# Substitutions in a nanobody against a THUMP domain

Target, the THUMP domain of a probable tRNA sulfurtransferase from Clostridium botulinum: NESIKRLSNVFGVSEVAVVDVVEIDMDSIKKSSLEKLIEAEGKTFKVSTNRANKNFEGNSTDISRDIGAYILSNYNDEMNVDVKTPDILINVEIRNKNAYVWSNK

Starting binder, a nanobody: EVQLVESGGGLVQAGGSLRLFCAASGFTVSSYLMAWLRQAPGKRREWVALILKDGDTIYAKSVKDRFTISRDNAKNTVSLQMNSLKPEDTAIYFCAKIDGRNGLRAASWGQGTQVTVSS

The predicted pose of the binder on its target:
Amino acid sequence: NESIKRLSNVFGVSEVAVVDVVEIDMDSIKKSSLEKLIEAEGKTFKVSTNRANKNFEGNSTDISRDIGAYILSNYNDEMNVDVKTPDILINVEIRNKNAYVWSNK
Amino acid sequence: EVQLVESGGGLVQAGGSLRLFCAASGFTVSSYLMAWLRQAPGKRREWVALILKDGDTIYAKSVKDRFTISRDNAKNTVSLQMNSLKPEDTAIYFCAKIDGRNGLRAASWGQGTQVTVSS
Repeated sequence: NESIKRLSNVFGVSEVAVVDVVEIDMDSIKKSSLEKLIEAEGKTFKVSTNRANKNFEGNSTDISRDIGAYILSNYNDEMNVDVKTPDILINVEIRNKNAYVWSNK
Repeated sequence: EVQLVESGGGLVQAGGSLRLFCAASGFTVSSYLMAWLRQAPGKRREWVALILKDGDTIYAKSVKDRFTISRDNAKNTVSLQMNSLKPEDTAIYFCAKIDGRNGLRAASWGQGTQVTVSS
């Protein structure tokens, strides 16, 4: 589920990151997102979802909220959402065959 | 005071199995993300298995389908069943309570238990 890729060639960004490739279902996406927080440092996070697969249920805002709630349910009160200046930004890209999850921090 | 005591390590032949145990005190294991980590000589400590507050589990790819993490809430313990062991699984294994604020770097863990897999 993990590979090193040039994100600019896949997602139109100019950074190199370790990207998790997961099944296109919420359980796989949620677990991968939580993994990124376990390996990172910070008190705040944001989930940013791009739903390129328009057949995947839910809109990007609701998907991001659901992932965020899952993360918060597994942490004590010391982790919070910050949409402006998060310590940890979790990116989710949902495509036709796979979903992609990575963190810039 | 938080304490974690790992046990069950030892020497085992490749292909064999071991079960590790983690006795926790000073907190309730079901209230936190709990993990097994390992550190091989000359390598960074890495997580291998996580058990979430709701009981869901997540595994590193190198151990998926071979290792099983479990939790006994009545005994306040976490276990790691390790099957189909390989020489590359040789490491000191640590049980960890994960602090979301600082991730693995500030996690509480015990002294560890040595697992050695011979070829």

The target site includes a helical stretch carrying Lys31, Leu34, Glu35 and Ile38, another carrying Tyr70 and Asn74, and the loops following each. The binder's CDR1 and CDR2 lie mainly against the helices, while CDR3 reaches target Ile38 and the loops. Numbering is sequential along each chain and follows no antibody scheme.

All structures and changes in binding described here are computed; none is measured. Each candidate is made from, and compared with, the template, meaning the best design so far.

## Candidate 1

Does the Ser31Thr/Asp56Glu/Asp99Asn variant gain or lose affinity?

Prediction: Neither; computed affinity is about unchanged, and the template stays. Binder Asp56 lies near the like-charged target Asp27, whereas the longer Glu56 forms a salt bridge with target Lys31. Asn99 removes a negative charge beside target Glu78, and Thr31 makes a backbone hydrogen bond to target Asn76. These contacts look favorable and leave the tie unexplained.

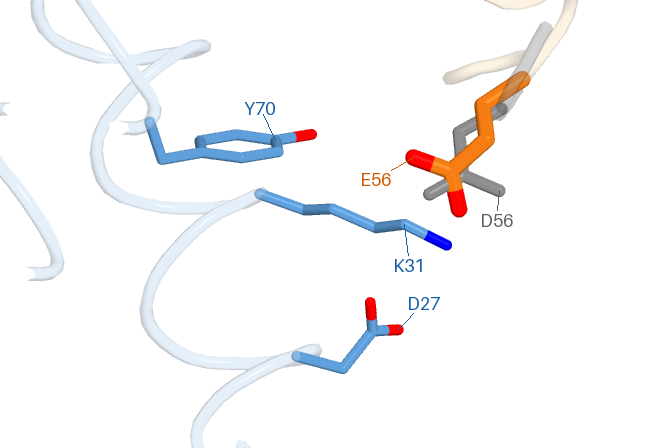
Asp56Glu, with the old side chain gray, the new one orange, and target Asp27, Lys31 and Tyr70 blue. Here and below, any dashes link polar atoms that lie close in one sampled model; the discussion ignores those that don't recur across predictions.

## Candidate 2

What does Leu52Phe/Asp56Asn/Gly100Ile do to binding?

Prediction: It greatly weakens modelled binding, and no reliable complex emerges. Binder Leu52 fits against target Leu34 and Asn74, while Gly100 grazes the target's loops. Extra bulk at either position may crowd the interface, though no single substitution can be blamed.

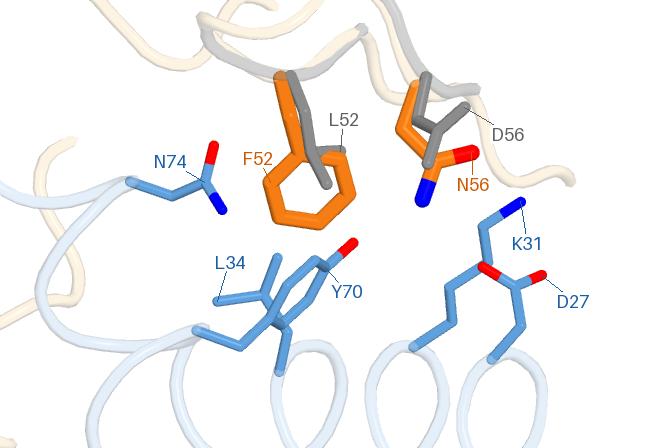
Leu52Phe/Asp56Asn overlaid on the template's pose, near target Lys31, Leu34, Tyr70 and Asn74.

## Candidate 3

Does Lys53Asn/Gly100Tyr improve binding, or is it a liability?

Prediction: It is expected to be a severe liability, with the binder's placement uncertain. In the template, Lys53 rests on target Asn74 and hydrogen-bonds to the backbone of target Ser73. Asparagine may lack that reach, and a tyrosine ring may not fit where glycine sits.

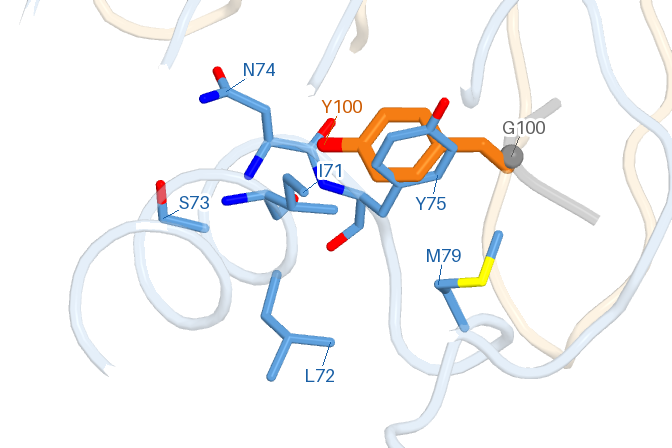
Gly100Tyr overlaid on the template's pose, near target Asn74, Tyr75 and Met79.

## Candidate 4

Is the Tyr32Ala/Arg101Asp/Arg105Lys variant a stronger binder than the template?

Prediction: No, it is computed to be far weaker and has no dependable pose. Ala32 removes a ring lying against target Asn76, and Lys105 alters the salt-bridge partner of target Glu41. Asp101 puts an acid where arginine touches target Glu78, plausibly causing repulsion.

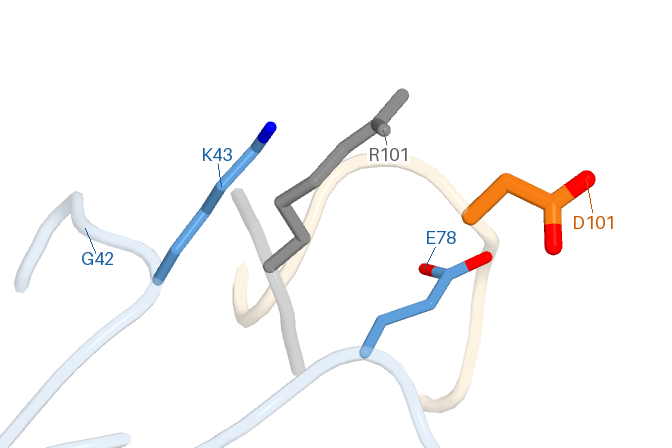
Arg101Asp overlaid on the template's pose, near target Gly42, Lys43 and Glu78.

## Candidate 5

Does the Lys53Gln/Asp54Thr/Ile58Arg variant gain or lose affinity?

Prediction: It loses much of its modelled affinity and cannot be placed with confidence. Binder Asp54 has no stable contact to lose, but Lys53 meets target Ser73 and Asn74, and Ile58 lies against target Lys31 and Glu35. A long, positive arginine may sit poorly beside that target lysine.

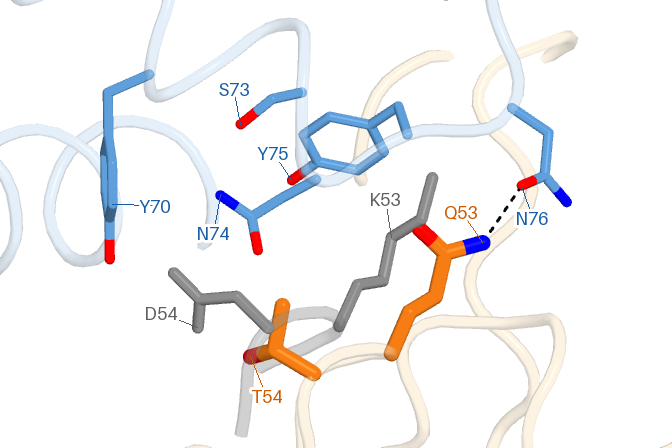
Lys53Gln/Asp54Thr with target Tyr70, Ser73, Asn74 and Asn76.

## Candidate 6

What does Leu33Val/Arg101Gln do to binding?

Prediction: Nothing notable; expected binding holds steady, and the template stays. Binder residue 33 exchanges packing against target Leu34 and Ile38 for Asn74. Gln101 keeps the backbone hydrogen bond with target Gly42 and removes a positive charge beside target Lys43, but loses packing against target Glu78. Gains and losses may cancel.

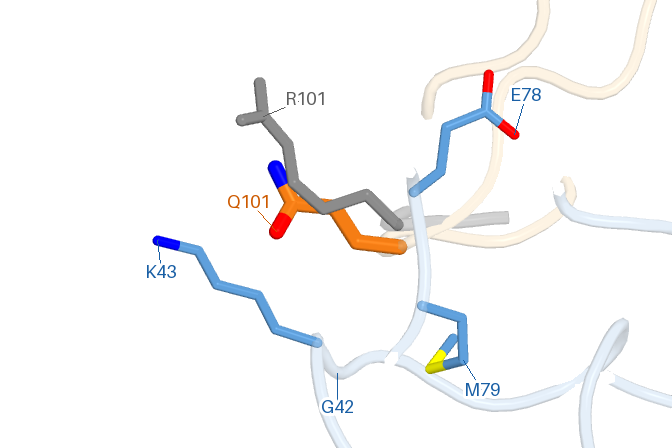
Arg101Gln with target Gly42, Lys43, Glu78 and Met79.

## Candidate 7

Does Tyr32Leu/Asp56Leu/Arg105Phe improve binding, or is it a liability?

Prediction: It is a computed liability, with no trustworthy pose. Phenylalanine cannot reproduce binder Arg105's salt bridge with target Glu41, and Leu56 brings a nonpolar group near target Asp27 and Lys31. Hydrophobic side chains probably suit these charged patches poorly.

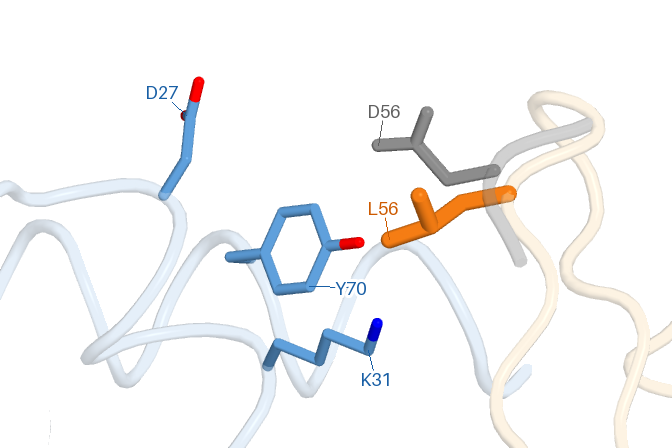
Asp56Leu with target Asp27, Lys31 and Tyr70.

## Candidate 8

Is the Leu33Gln/Thr57Glu/Arg101Glu variant a stronger binder than the template?

Prediction: No, it is expected to be far weaker, and its contacts cannot be read reliably. Gln33 puts a polar amide where leucine covers target Leu34 and Ile38. Glu101, like the earlier aspartate, may be repelled by target Glu78 despite the nearby target Lys43.

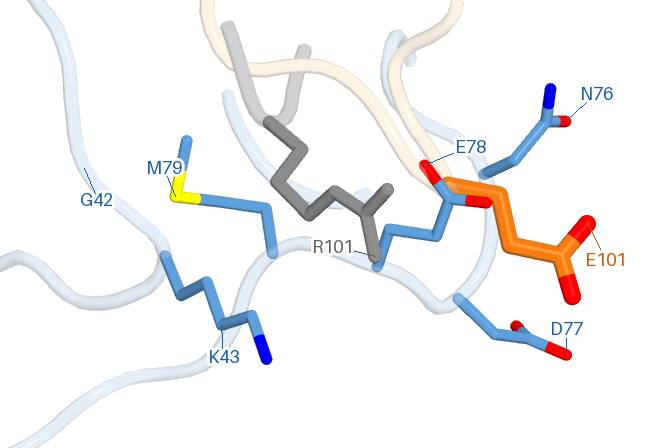
Arg101Glu overlaid on the template's pose, near target Lys43, Asp77 and Glu78.

## Candidate 9

Does the Asp99Ser/Arg101Thr variant gain or lose affinity?

Prediction: It gains modelled affinity and becomes the template. Two like-charge pairings disappear: binder Asp99 with target Glu78, and binder Arg101 with target Lys43. Thr101 still lies against both target residues. Reduced repulsion may contribute, but candidates 1 and 6 each neutralize one of these positions without gain, so the combination or the small hydroxyl side chains may matter.

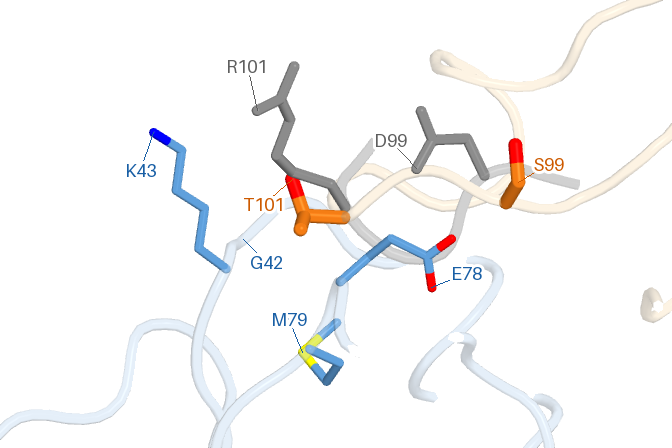
Asp99Ser/Arg101Thr with target Gly42, Lys43, Glu78 and Met79.

## Candidate 10

What does Leu33Ile/Gly100Leu/Thr101Arg do to binding?

Prediction: It weakens computed binding. Binder Ile33 keeps leucine's partners, and Leu100 adds packing against target Tyr75. Arg101 makes a backbone hydrogen bond with target Gly42 but returns a positive charge to the vicinity of target Lys43. That charge, or the loss of glycine's flexibility, may outweigh the added contacts.

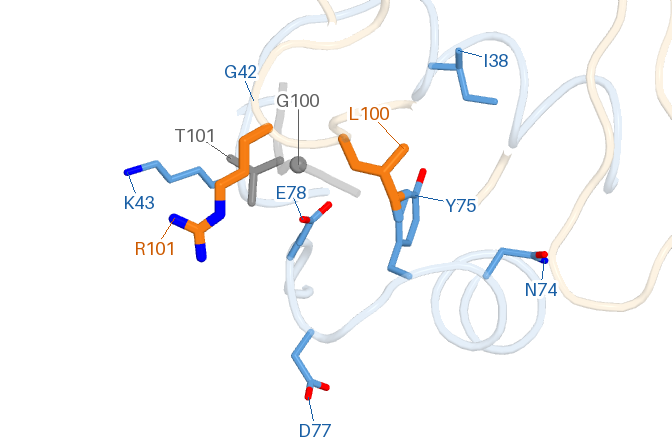
Gly100Leu/Thr101Arg with target Gly42, Lys43, Tyr75 and Glu78.

## Candidate 11

Does Leu33Thr/Arg105Tyr improve binding, or is it a liability?

Prediction: It is an expected liability. Binder Leu33 covers target Leu34, Ile38 and Asn74, whereas the smaller, polar threonine only brushes Asn74. Tyr105 finds nothing to replace the salt bridge with target Glu41, and binder Asp56 loses one it makes with target Lys31 in this template.

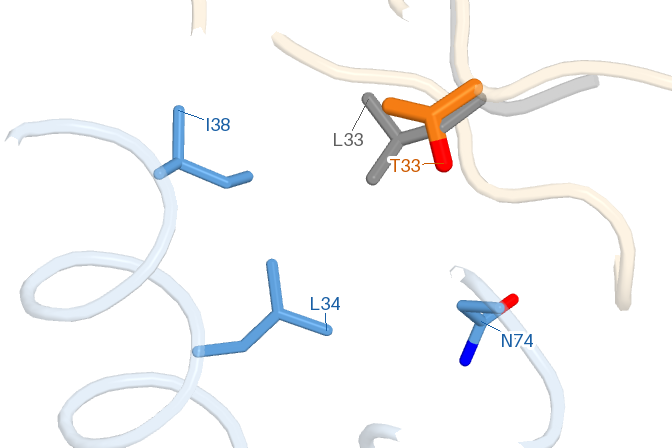
Leu33Thr with target Leu34, Ile38 and Asn74.

## Candidate 12

Is the Ser31Leu/Leu33Ile/Asp54Asn variant a stronger binder than the template?

Prediction: Yes, it is modelled as stronger and becomes the template. Binder Ile33 settles against target Ile38 and Tyr75, Asn54 gains a backbone hydrogen bond to target Asn74, and Leu31 retains one to target Asn76.

Elsewhere, binder Asp56 trades its salt bridge for a hydrogen bond to target Tyr70, Gly100 gains a backbone bond to target Glu78, and Lys53 loses its bond to target Ser73. The benefit may come from this broad readjustment.

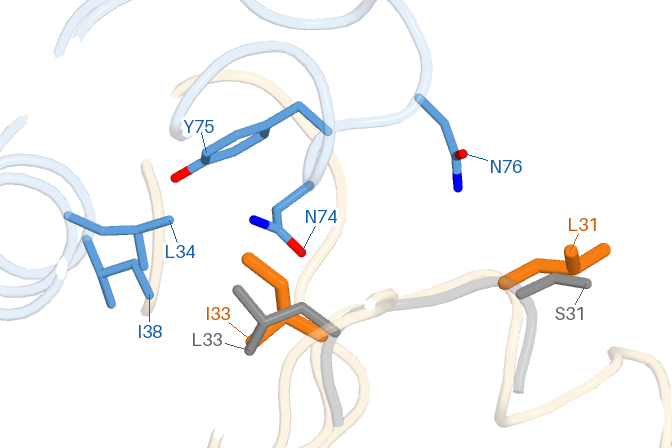
Ser31Leu/Leu33Ile with target Leu34, Ile38, Tyr75 and Asn76.

## Candidate 13

Does the Tyr32Ile/Ile33Met/Asp56Ser variant gain or lose affinity?

Prediction: It loses computed affinity. Binder Met33 keeps isoleucine's partners, but Ser56 gives up the hydrogen bond to target Tyr70 and the packing against target Lys31. Binder Lys53 also loses hydrogen bonds to target Asn74 and Asn76. New packing around target Ile38 apparently fails to compensate.

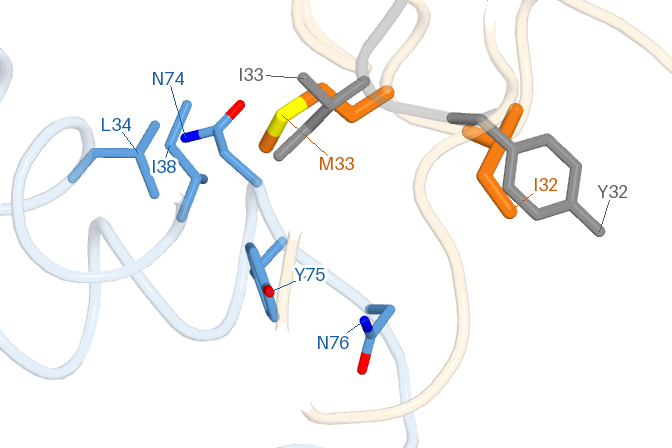
Tyr32Ile/Ile33Met with target Ile38, Asn74, Tyr75 and Asn76.

## Candidate 14

What does Leu50Asn/Leu52Tyr/Gly103Ile do to binding?

Prediction: It sharply weakens expected binding, leaving no credible pose. Binder Leu52 nestles among target Leu34, Tyr70 and Asn74, where an aromatic ring may be too large. Asn50 adds polarity and Ile103 adds bulk near target Ile38, so either could share the cost.

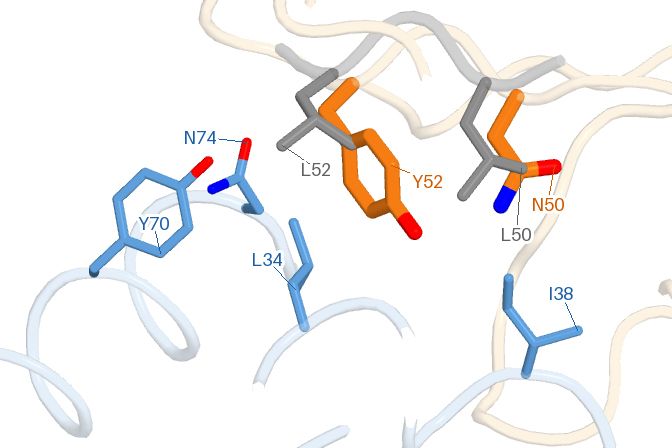
Leu50Asn/Leu52Tyr with target Leu34, Ile38, Tyr70 and Asn74.

## Candidate 15

Does Tyr32Gln/Asn102Tyr/Gly103Phe improve binding, or is it a liability?

Prediction: It is modelled as a major liability. Binder Tyr102 and Phe103 do find partners in target Glu41 and Ile38, respectively. However, binder Ile33 loses its packing against Ile38, and Thr101 loses its backbone bond with target Gly42 and its packing against target Glu78. The rings seem to displace more useful contacts.

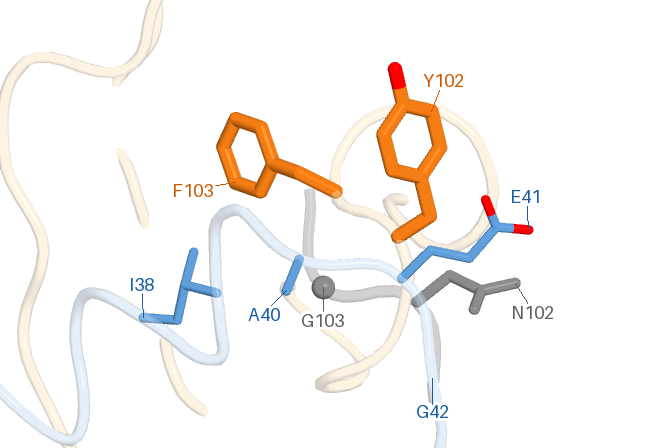
Asn102Tyr/Gly103Phe with target Ile38, Ala40, Glu41 and Gly42.

## Candidate 16

Is the Asn54Pro/Thr101Asp/Gly103Asp variant a stronger binder than the template?

Prediction: No, it is computed to be much weaker, with an uncertain pose. Proline may distort the backbone through which binder Asn54 bonds to target Asn74. The two aspartates bring negative charge toward target loops that already carry Glu41 and Glu78.

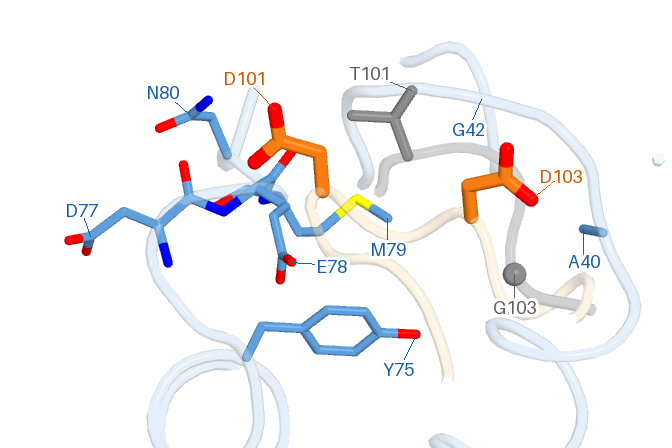
Thr101Asp/Gly103Asp overlaid on the template's pose, near target Ala40, Gly42, Asp77 and Glu78.

## Candidate 17

Does the Tyr32Arg/Leu52Phe/Ile58Pro variant gain or lose affinity?

Prediction: It is expected to lose a great deal, and no reliable complex forms. An aromatic residue again replaces binder Leu52 beside target Leu34 and Tyr70. Proline may also disturb the backbone where binder Ile58 meets target Lys31, so the ring's effect is not isolated.

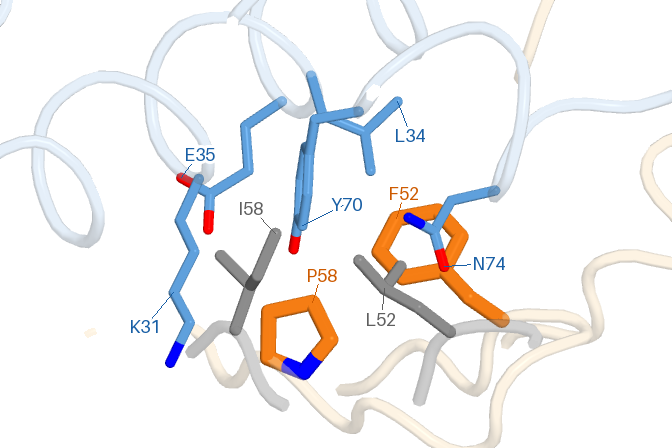
Leu52Phe/Ile58Pro with target Lys31, Leu34, Tyr70 and Asn74.

## Candidate 18

What does Leu31Ala/Asn102Leu/Leu104Val do to binding?

Prediction: It strengthens modelled binding, and this candidate becomes the template. Binder Asn102 only skims a target loop, whereas Leu102 takes over Leu104's packing and backbone hydrogen bond with target Ile38. Val104 is left grazing target Gly42.

Binder Thr101 moves from target Gly42 and Lys43 to the nonpolar Leu37, Ile38 and Ala40, hydrogen-bonding to the Ala40 backbone. This rearranged CDR3 plausibly covers the hydrophobic patch better. Binder Ala31 keeps the backbone bond to target Asn76.

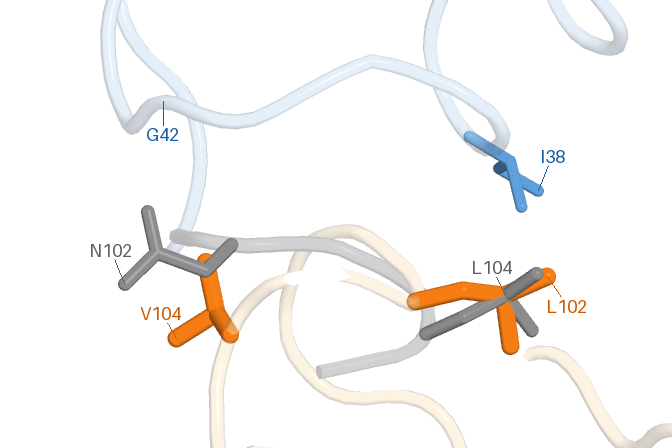
Asn102Leu/Leu104Val with target Ile38 and Gly42, the old binder overlaid on the new pose.

## Candidate 19

Does Asn54Asp/Thr101Arg/Leu102Asn improve binding, or is it a liability?

Prediction: It is a large computed liability. All three positions revert to their starting residues. Binder Asp54 loses the backbone bond to target Asn74, Asn102 releases target Ile38, and Arg101 leaves the nonpolar patch to sit beside the like-charged target Lys43. This suggests that the lost contacts matter as a group.

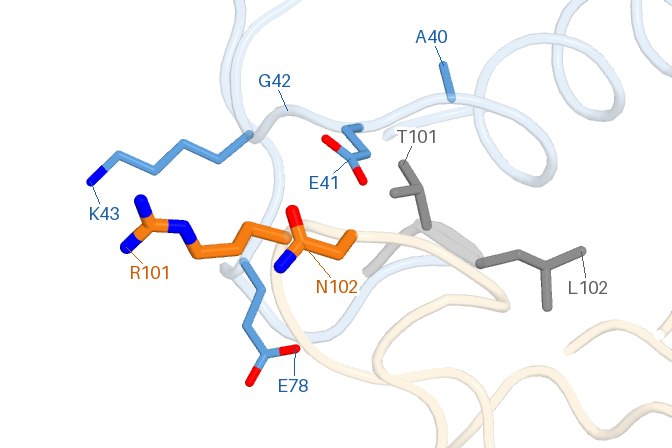
Thr101Arg/Leu102Asn with target Ala40, Gly42 and Lys43, the old binder overlaid on the new pose.

## The resulting design

Candidate 18 is the best overall, with a confidently modelled interface and far better predicted binding than the start. It accumulates Ser31Ala/Leu33Ile/Asp54Asn/Asp99Ser/Arg101Thr/Asn102Leu/Leu104Val through candidates 9, 12 and 18.

Final binder: EVQLVESGGGLVQAGGSLRLFCAASGFTVSAYIMAWLRQAPGKRREWVALILKNGDTIYAKSVKDRFTISRDNAKNTVSLQMNSLKPEDTAIYFCAKISGTLGVRAASWGQGTQVTVSS

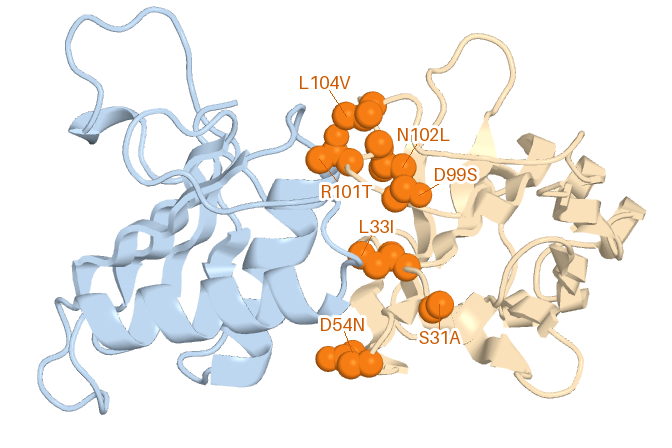
The final complex, with the target pale blue, the binder pale orange, and side chains that differ from the start as orange spheres.

## What this target wants from a binder

Because every candidate combines substitutions, preferences at single positions are inferences. The predictions favor medium-sized aliphatic side chains over the target's Leu34 and Ile38: binder Ile33, Leu52, Ile58 and Leu102. Beside them, binder Thr101 supplies both packing and a hydrogen bond, while the small, neutral Ser99 suits target Glu78. Framework Trp47, never varied, meets target Glu35 and Glu39.

They also favor a polar network around this core. Binder Lys53 and Asn54 bond to target Asn74, Asp56 to target Tyr70, and the Gly100 backbone to target Tyr75. Binder position 31 makes a backbone bond to target Asn76 with several different side chains.

In the binder, the predictions argue against aromatic rings at 52, polar residues at 33, charge of either sign at 101, proline in CDR2, and replacing the glycines at 100 and 103.